Engineer: The target is an anti-sigma factor antagonist from Acidobacteriota: MRITARFADDIAIVSLSGKFLAGSDGPYLRQKVKDFIDAGTKKLVIDFADVPYIDSTGLGFLAGTRVTAQNASVRMVLSNINVHVRKILDDVKLSQFFVIAPDEAAALAKVNELEPATPDSPPEAAAPKPRGRKAAANPTEPS

The starting nanobody, numbered sequentially, is: QVQLVESGGGLVQPGRSLRLSCAASGYTIGGDVMAWYRQAPGKQRELVASILGTSLAAYADSVKGRFTISRDNGKNTVYLQMNSLKPEDTAVYYCNVILKGYWGQGTQVTVSS

Co-folded model of the target and the binder:
């Protein structure tokens, strides 16, 4: 997979070309996004126009990129997701974690509309309340 | 070796609350999508809630507003707070790492008067 990047005003546009598969593609995408974030980018569009397929490893890196953007208060929109990639995202229940636009123009408009991402917070409760070990070991014995 | 261990299930009356925990060992859950599924007798397993990071959560329509998924990466643990429980929530609840296919053995939740 090839990765190229450009700007439209203050929006970084990262264009992906080729299959998003296991191996080097995911770490390279995450590093590229991190480099933009370190340079002060707050608006990111990831363009899938030339991405025909994504596997489980590629999905993991895309999810990691979403968290990286969240933690840096970076707005992120995916553009040009084809029907096959969209079905893969839906089937693994990842699509609801992304803002998806049909094309670049819609993605640029959408990334400008989003509120800045809120960094992940520590859990509200640091420790779970203890449960009786008998209840957990034998939950099928209701009264 | 990777283990997911669910706990916190039990028998409760309708309208009550339970908090499920899923502790992972042999695997660090920080970057993954963590999920809770449930399976009632004679039914297919269904997604209940999922979380990406510590704050990006999604829920099945049947549990929205009643259930809250959360995670503590320092304890390598995922939680499901289940409020306003209904008899229809009776099921075995499973923790899952969505993209890796790791599953816990499940914890029984029974909601009955």
């Amino acid at each position: 997979m090839r990765i190229t990047a450009r700007f439209a005003d203050d929006i970084a546009i990262v264009s992906l070309s080729g299959k998003f598969l296991a191996g080097s593609d995911g770490p390279y995408l995450r590093q590229k996004v991190k480099d933009f974030i370190d340079a002060g980018t707050k608006k990111l569009v990831i363009d899938f126009a030339d991405v025909p397929y994504i596997d489980s490893t590629g999905l993991g890196f895309l999810a990691g990129t979403r968290v990286t953007a969240q933690n840096a208060s970076v707005r992120m929109v995916l553009s040009n997701i084809n029907v096959h990639v969209r079905k893969i995202l839906d089937d693994v229940k990842l699509s609801q974690f992304f803002v998806i636009a049909p094309d670049e123009a819609a993605a640029l408009a959408k990334v400008n509309e989003l509120e800045p991402a809120t960094p992940d917070s520590p859990p509200e409760a640091a420790a779970p309340k203890p449960r009786g070990r008998k209840a957990a070991a034998n939950p099928t014995e209701p009264s | 070796q990777v283990q997911l261990v669910e706990s916190g299930g039990g028998l409760v009356q309708p309208g009550r609350s339970l908090r499920l925990s899923c502790a992972a060992s042999g695997y660090t859950i920080g970057g993954d999508v963590m999920a809770w599924y449930r399976q009632a007798p004679g039914k297919q397993r269904e997604l209940v809630a999922s979380i990406l990071g510590t704050s990006l959560a999604a829920y099945a329509d049947s549990v929205k507003g009643r259930f809250t998924i959360s995670r503590d990466n320092g304890k390598n643990t995922v939680y499901l707070q289940m409020n306003s429980l209904k008899p229809e929530d009776t099921a075995v609840y499973y923790c899952n790492v969505i993209l890796k296919g790791y599953w816990g053995q499940g914890t029984q939740v029974t909601v009955s008067s």

Analyst: All structures and outcomes here are computed predictions, not measurements.

Engineer: The first candidate is I98V, in CDR3. The binder's Ile98 rests against the target's Val92.

Analyst: Predicted affinity decreases, and no reliable pose emerges. Valine is one carbon shorter, which may weaken a contact this parent needs.

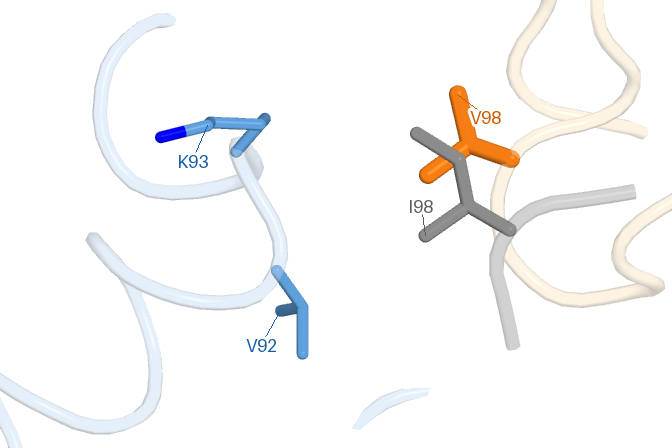
I98V near Val92 and Lys93, with the old side chain gray, the new one orange and target residues blue. In every panel, a dashed line is a polar contact in that particular model; the description keeps to bonds found in a majority of the models.

Engineer: What about S50G? Ser50, in CDR2, meets the target's Phe97.

Analyst: Predicted affinity falls, with no dependable pose. Glycine removes the side chain and may loosen the backbone.

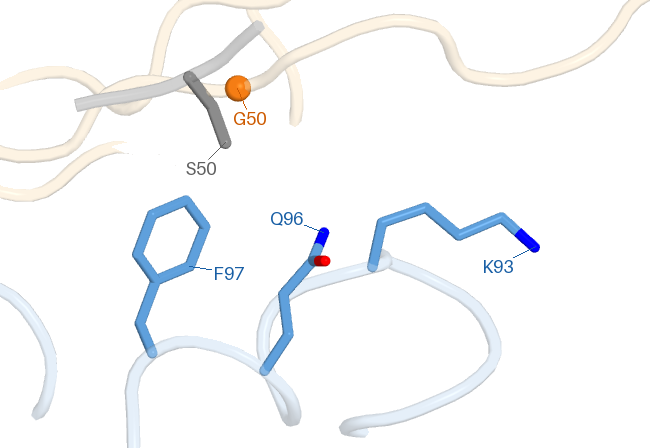
S50G beside Lys93, Gln96 and Phe97.

Engineer: And L52F, G53H and I98W together? Leu52 contacts the target's Ala63, Arg66, Val67 and Phe97, Gly53 grazes Val67, and Ile98 meets Val92.

Analyst: Predicted affinity decreases. The binder docks differently, with Phe52 on Ala63, Leu94 and Phe97, His53 on Val92, and Trp98 on Phe97. The combined bulk probably doesn't fit the original arrangement.

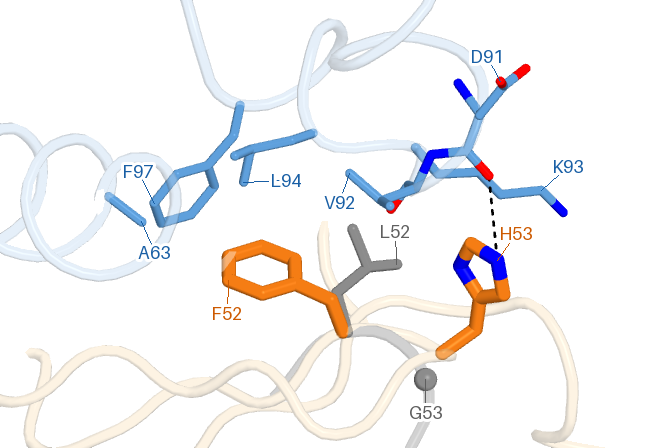
L52F and G53H near Ala63, Val92, Leu94 and Phe97.

Engineer: How does L99E fare? CDR3's Leu99 lies against the target's Leu59, Val92 and Leu94.

Analyst: It lowers predicted affinity and leaves the pose uncertain. Burying a charge among those hydrophobic residues is likely costly.

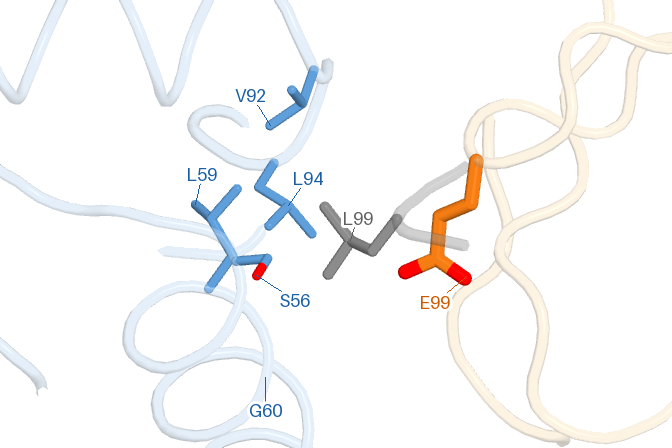
L99E near Leu59, Val92 and Leu94.

Engineer: Take T54Y, A57Q and Y59F, in CDR2. Thr54 brushes the target's Asp120 and Ser121, Ala57 brushes Phe97, and Tyr59 has no consistent contact.

Analyst: Predicted affinity increases, making this the parent. The pose shifts, and Tyr54 lies along the target's Ser121, Pro122 and Pro123, with a backbone hydrogen bond to Asp120. Gln57 and Phe59 add no contacts. Aromatic rings suit proline, a plausible explanation, though no swap is isolated.

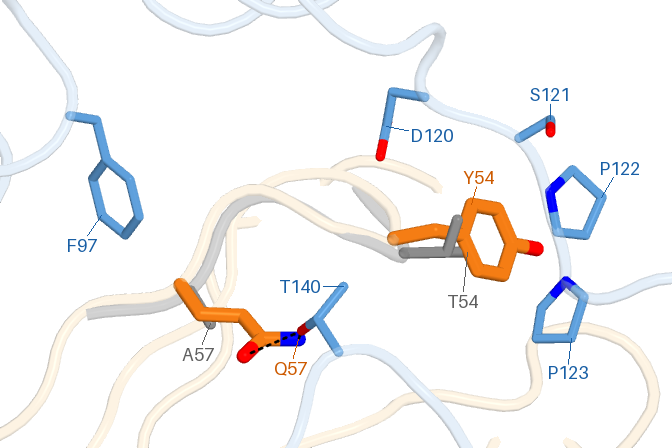
T54Y and A57Q with Phe97 and the Asp120 to Pro123 loop.

Engineer: Suppose we combine L52A, G53S and L56S. Leu52 covers the target's Ala63, Arg66, Val67 and Phe97. Gly53 skims Val67 and Asp120, while Leu56 meets Arg66, Gln70 and Phe97.

Analyst: Predicted affinity drops sharply, without a trustworthy pose. Shrinking both leucines probably strips away hydrophobic packing, although Ser53 could contribute.

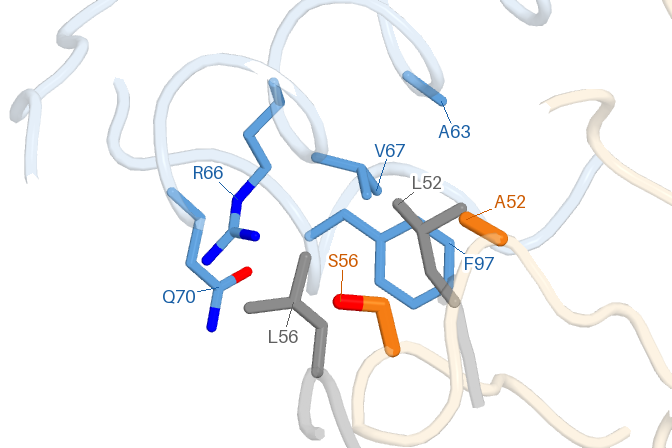
L52A and L56S facing Ala63, Arg66, Val67, Gln70 and Phe97.

Engineer: What does L99A do? Leu99 still touches the target's Leu59, Val92 and Leu94.

Analyst: Predicted affinity decreases. The pose moves and Ala99 holds no lasting contact, so in this parent the lost packing apparently goes uncompensated.

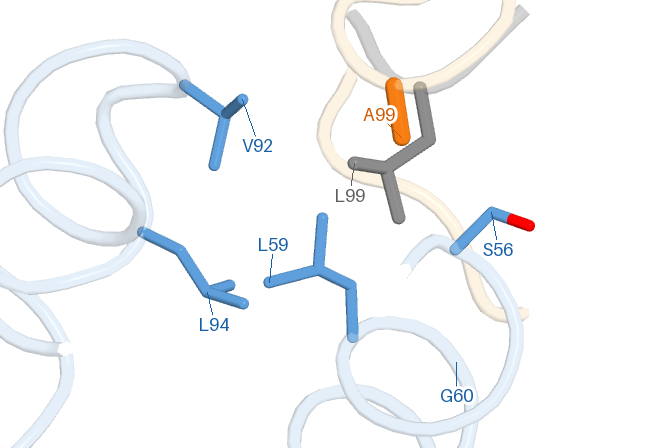
L99A near Leu59, Val92 and Leu94.

Engineer: And L99F, replacing the same leucine on that patch?

Analyst: Predicted affinity goes down. Phe99 reaches the target's Leu59, Gly60, Ala63 and Leu94 but misses Val92. The binder's Tyr54 gains packing on Asp120, while its Val33 loses Leu94. The ring may disturb the neighbouring fit.

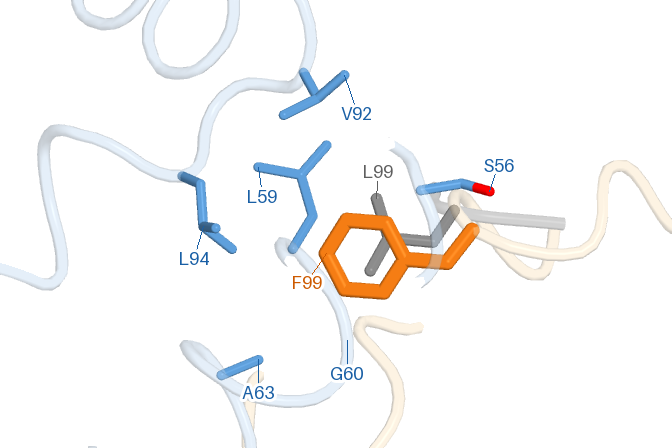
L99F among Leu59, Gly60, Ala63 and Leu94.

Engineer: Consider Y54K, Q57P and A58V. Tyr54 holds the target's Asp120 to Pro123 loop, Gln57 grazes Phe97, and Ala58 contacts Gln96 and Phe97.

Analyst: The decrease in predicted affinity is large, and no convincing pose forms. Losing the ring, constraining the backbone with proline or crowding position 58 could each matter.

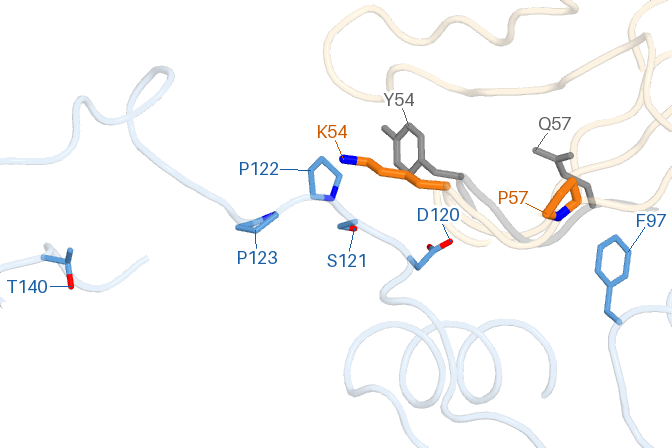
Y54K and Q57P with Phe97 and the Asp120 to Pro123 loop.

Engineer: What happens with V33Y, in CDR1? Val33 sits against the target's Leu94 and Phe97.

Analyst: Predicted affinity rises, and this candidate becomes the parent. Tyr33 keeps both contacts, adds Lys93, and hydrogen-bonds to the backbone of Val92 and Lys93. The pose adjusts, with Tyr54 trading packing on Pro123 for Asp120. Tyrosine likely suits this spot because its ring covers hydrophobic surface while its hydroxyl can reach backbone atoms.

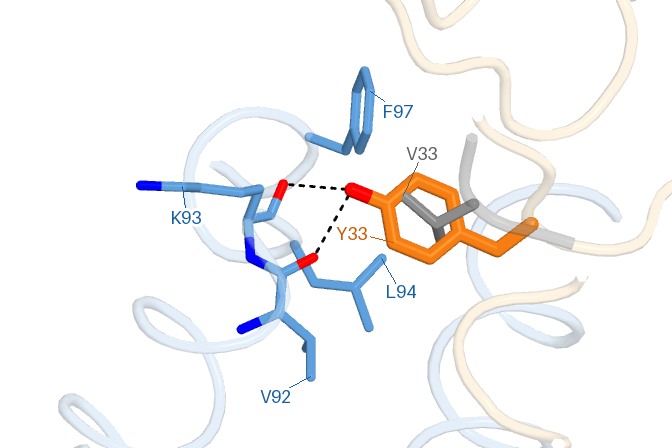
V33Y against Val92, Lys93, Leu94 and Phe97.

Engineer: How about L56Q? Leu56 now contacts the target's Arg66 and Phe97.

Analyst: Predicted affinity decreases steeply. Gln56 keeps only Phe97, and the pose shifts. Tyr33 gains the target's Val92, Tyr54 regains Pro123, and Leu99 exchanges Val92 for Gly60. A polar amide probably packs less well than leucine along arginine's carbon chain.

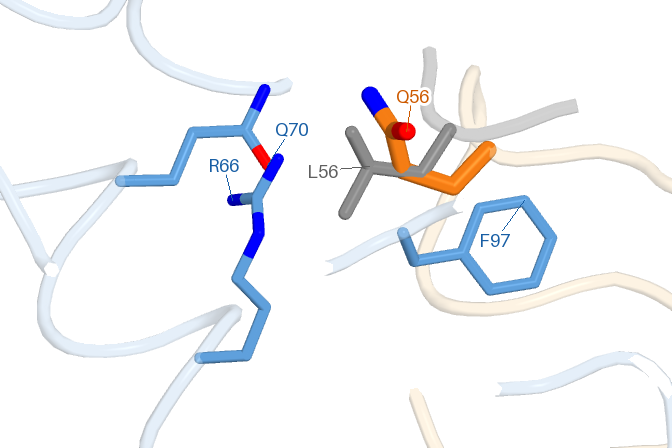
L56Q near Arg66, Gln70 and Phe97.

Engineer: Now Y33I, Y54K and Q57P. Tyr33 engages the target's Val92, Lys93, Leu94 and Phe97, Tyr54 holds Asp120 to Pro122, and Gln57 skims Phe97.

Analyst: Predicted affinity falls a long way. In a shifted pose, Ile33 retains only Leu94, Lys54 only Asp120, and Pro57 still skims Phe97. Leu99 loses Leu94 too. Both tyrosines' hydrogen bonds disappear, which may explain much of the loss.

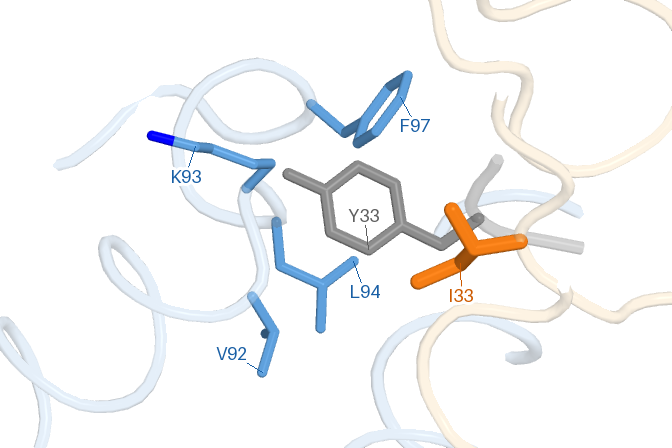
Y33I near Val92, Lys93, Leu94 and Phe97.

Engineer: And Y33E, L52V and G53K? Tyr33 has those same partners, Leu52 meets the target's Ala63, Val67 and Phe97, and Gly53 brushes Val67 and Asp120.

Analyst: There is a large decrease in predicted affinity, with no credible pose. Two new charges and a shorter side chain at 52 probably suit this largely hydrophobic surface poorly.

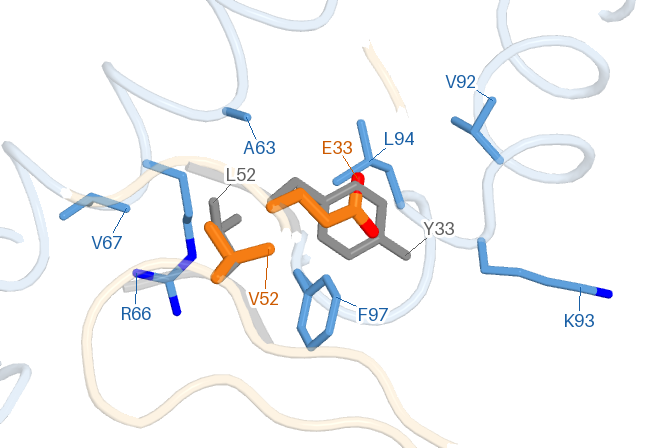
Y33E and L52V near Ala63, Val67, Leu94 and Phe97.

Engineer: What about L99A in the current parent? Leu99 contacts the target's Leu59, Val92 and Leu94.

Analyst: Predicted affinity increases greatly, so this becomes the parent. Ala99 merely grazes the target's Ser56, Thr57 and Gly60. Tyr33 and framework Leu47 gain packing on Val92, and Ala58 moves from Gln96 and Phe97 to Lys93. Only V33Y separates this from the earlier L99A candidate. Perhaps Tyr33 takes over the hydrophobic patch, and a smaller residue at 99 lets it settle.

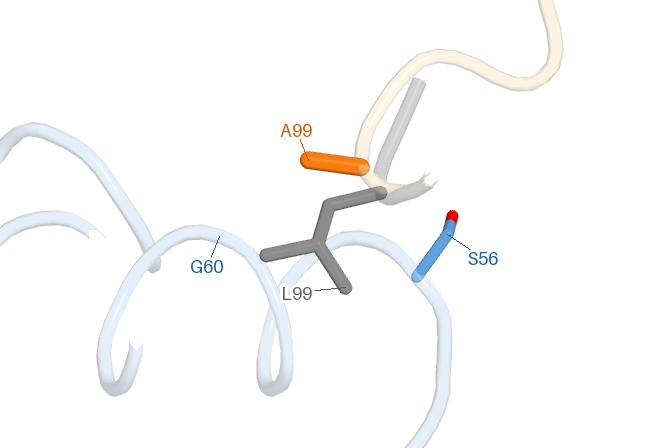
L99A near Ser56 and Gly60.

Engineer: And I98V here? Ile98 still rests on the target's Val92.

Analyst: Predicted affinity is essentially unchanged, and the parent keeps isoleucine. Val98 preserves the contact. With Tyr33 and Leu47 also on Val92, the missing carbon may matter less than before.

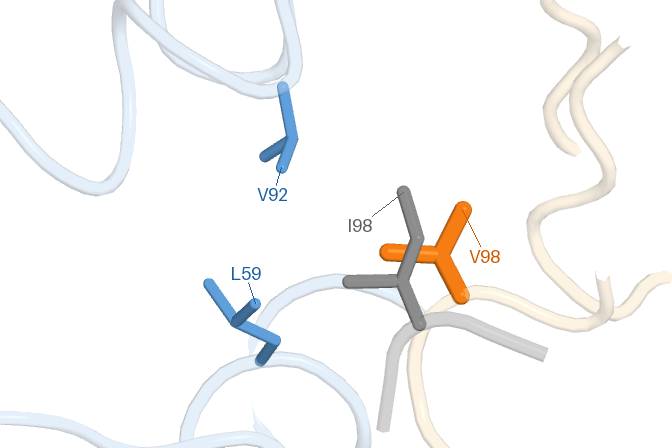
I98V near Leu59 and Val92.

Engineer: Then Y54K, Q57P and I98V together? Tyr54 spans the target's Asp120 to Pro123, Gln57 brushes Gln96 and Phe97, and Ile98 meets Val92.

Analyst: Predicted affinity decreases heavily. Lys54 finds no stable partner, while Pro57 and Val98 keep the old contacts. The binder's Ser55 loses its backbone hydrogen bond to Asp120 and Leu56 loses Arg66, though Ala58 regains Phe97. Since I98V alone is neutral, the two CDR2 swaps are the likely cause, but their effects can't be separated.

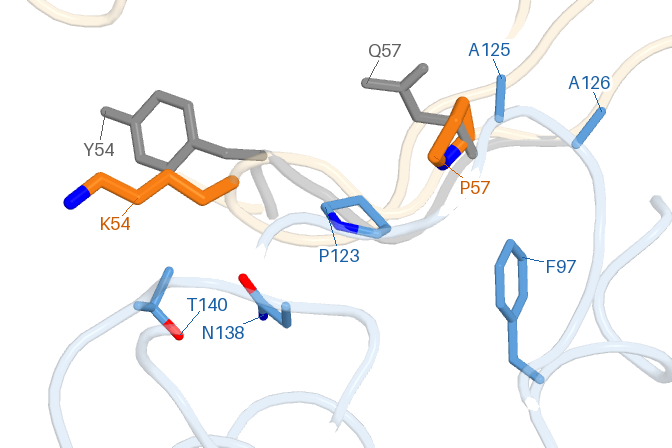
Y54K and Q57P with Phe97, Pro123, Ala125 and Ala126.

Engineer: Which design comes out best overall?

Analyst: The one carrying V33Y, T54Y, A57Q, Y59F and L99A, with a confidently modelled interface and predicted affinity far above the start: QVQLVESGGGLVQPGRSLRLSCAASGYTIGGDYMAWYRQAPGKQRELVASILGYSLQAFADSVKGRFTISRDNGKNTVYLQMNSLKPEDTAVYYCNVIAKGYWGQGTQVTVSS

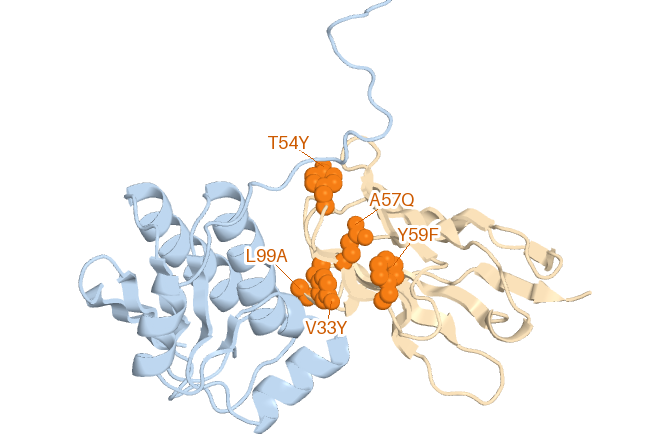
The final complex, with the target pale blue, the binder pale orange and the changed side chains as orange spheres.

Engineer: What does this target want from a binder?

Analyst: The predictions favor hydrophobic coverage of its helices, supported by hydrogen bonds. At binder position 33, tyrosine covers the target's Val92, Leu94 and Phe97 and bonds to the backbone of Val92 and Lys93. Leu47 and an aliphatic residue at 98 add packing on Val92, and Ala58 meets Lys93. Leucines at 52 and 56 cover Ala63, Arg66, Val67 and Phe97. Tyr54 lies along the target's proline-rich loop, where it and Ser55 hydrogen-bond to Asp120. Position 99 depends on its neighbour: leucine is preferred with Val33, alanine with Tyr33.

They disfavor glutamine at 56 and, as tried before Tyr33, glycine at 50 and glutamate or phenylalanine at 99. Combinations that replace Leu52 and Gly53, remove Tyr33, or pair Lys54 with Pro57 also lower predicted affinity.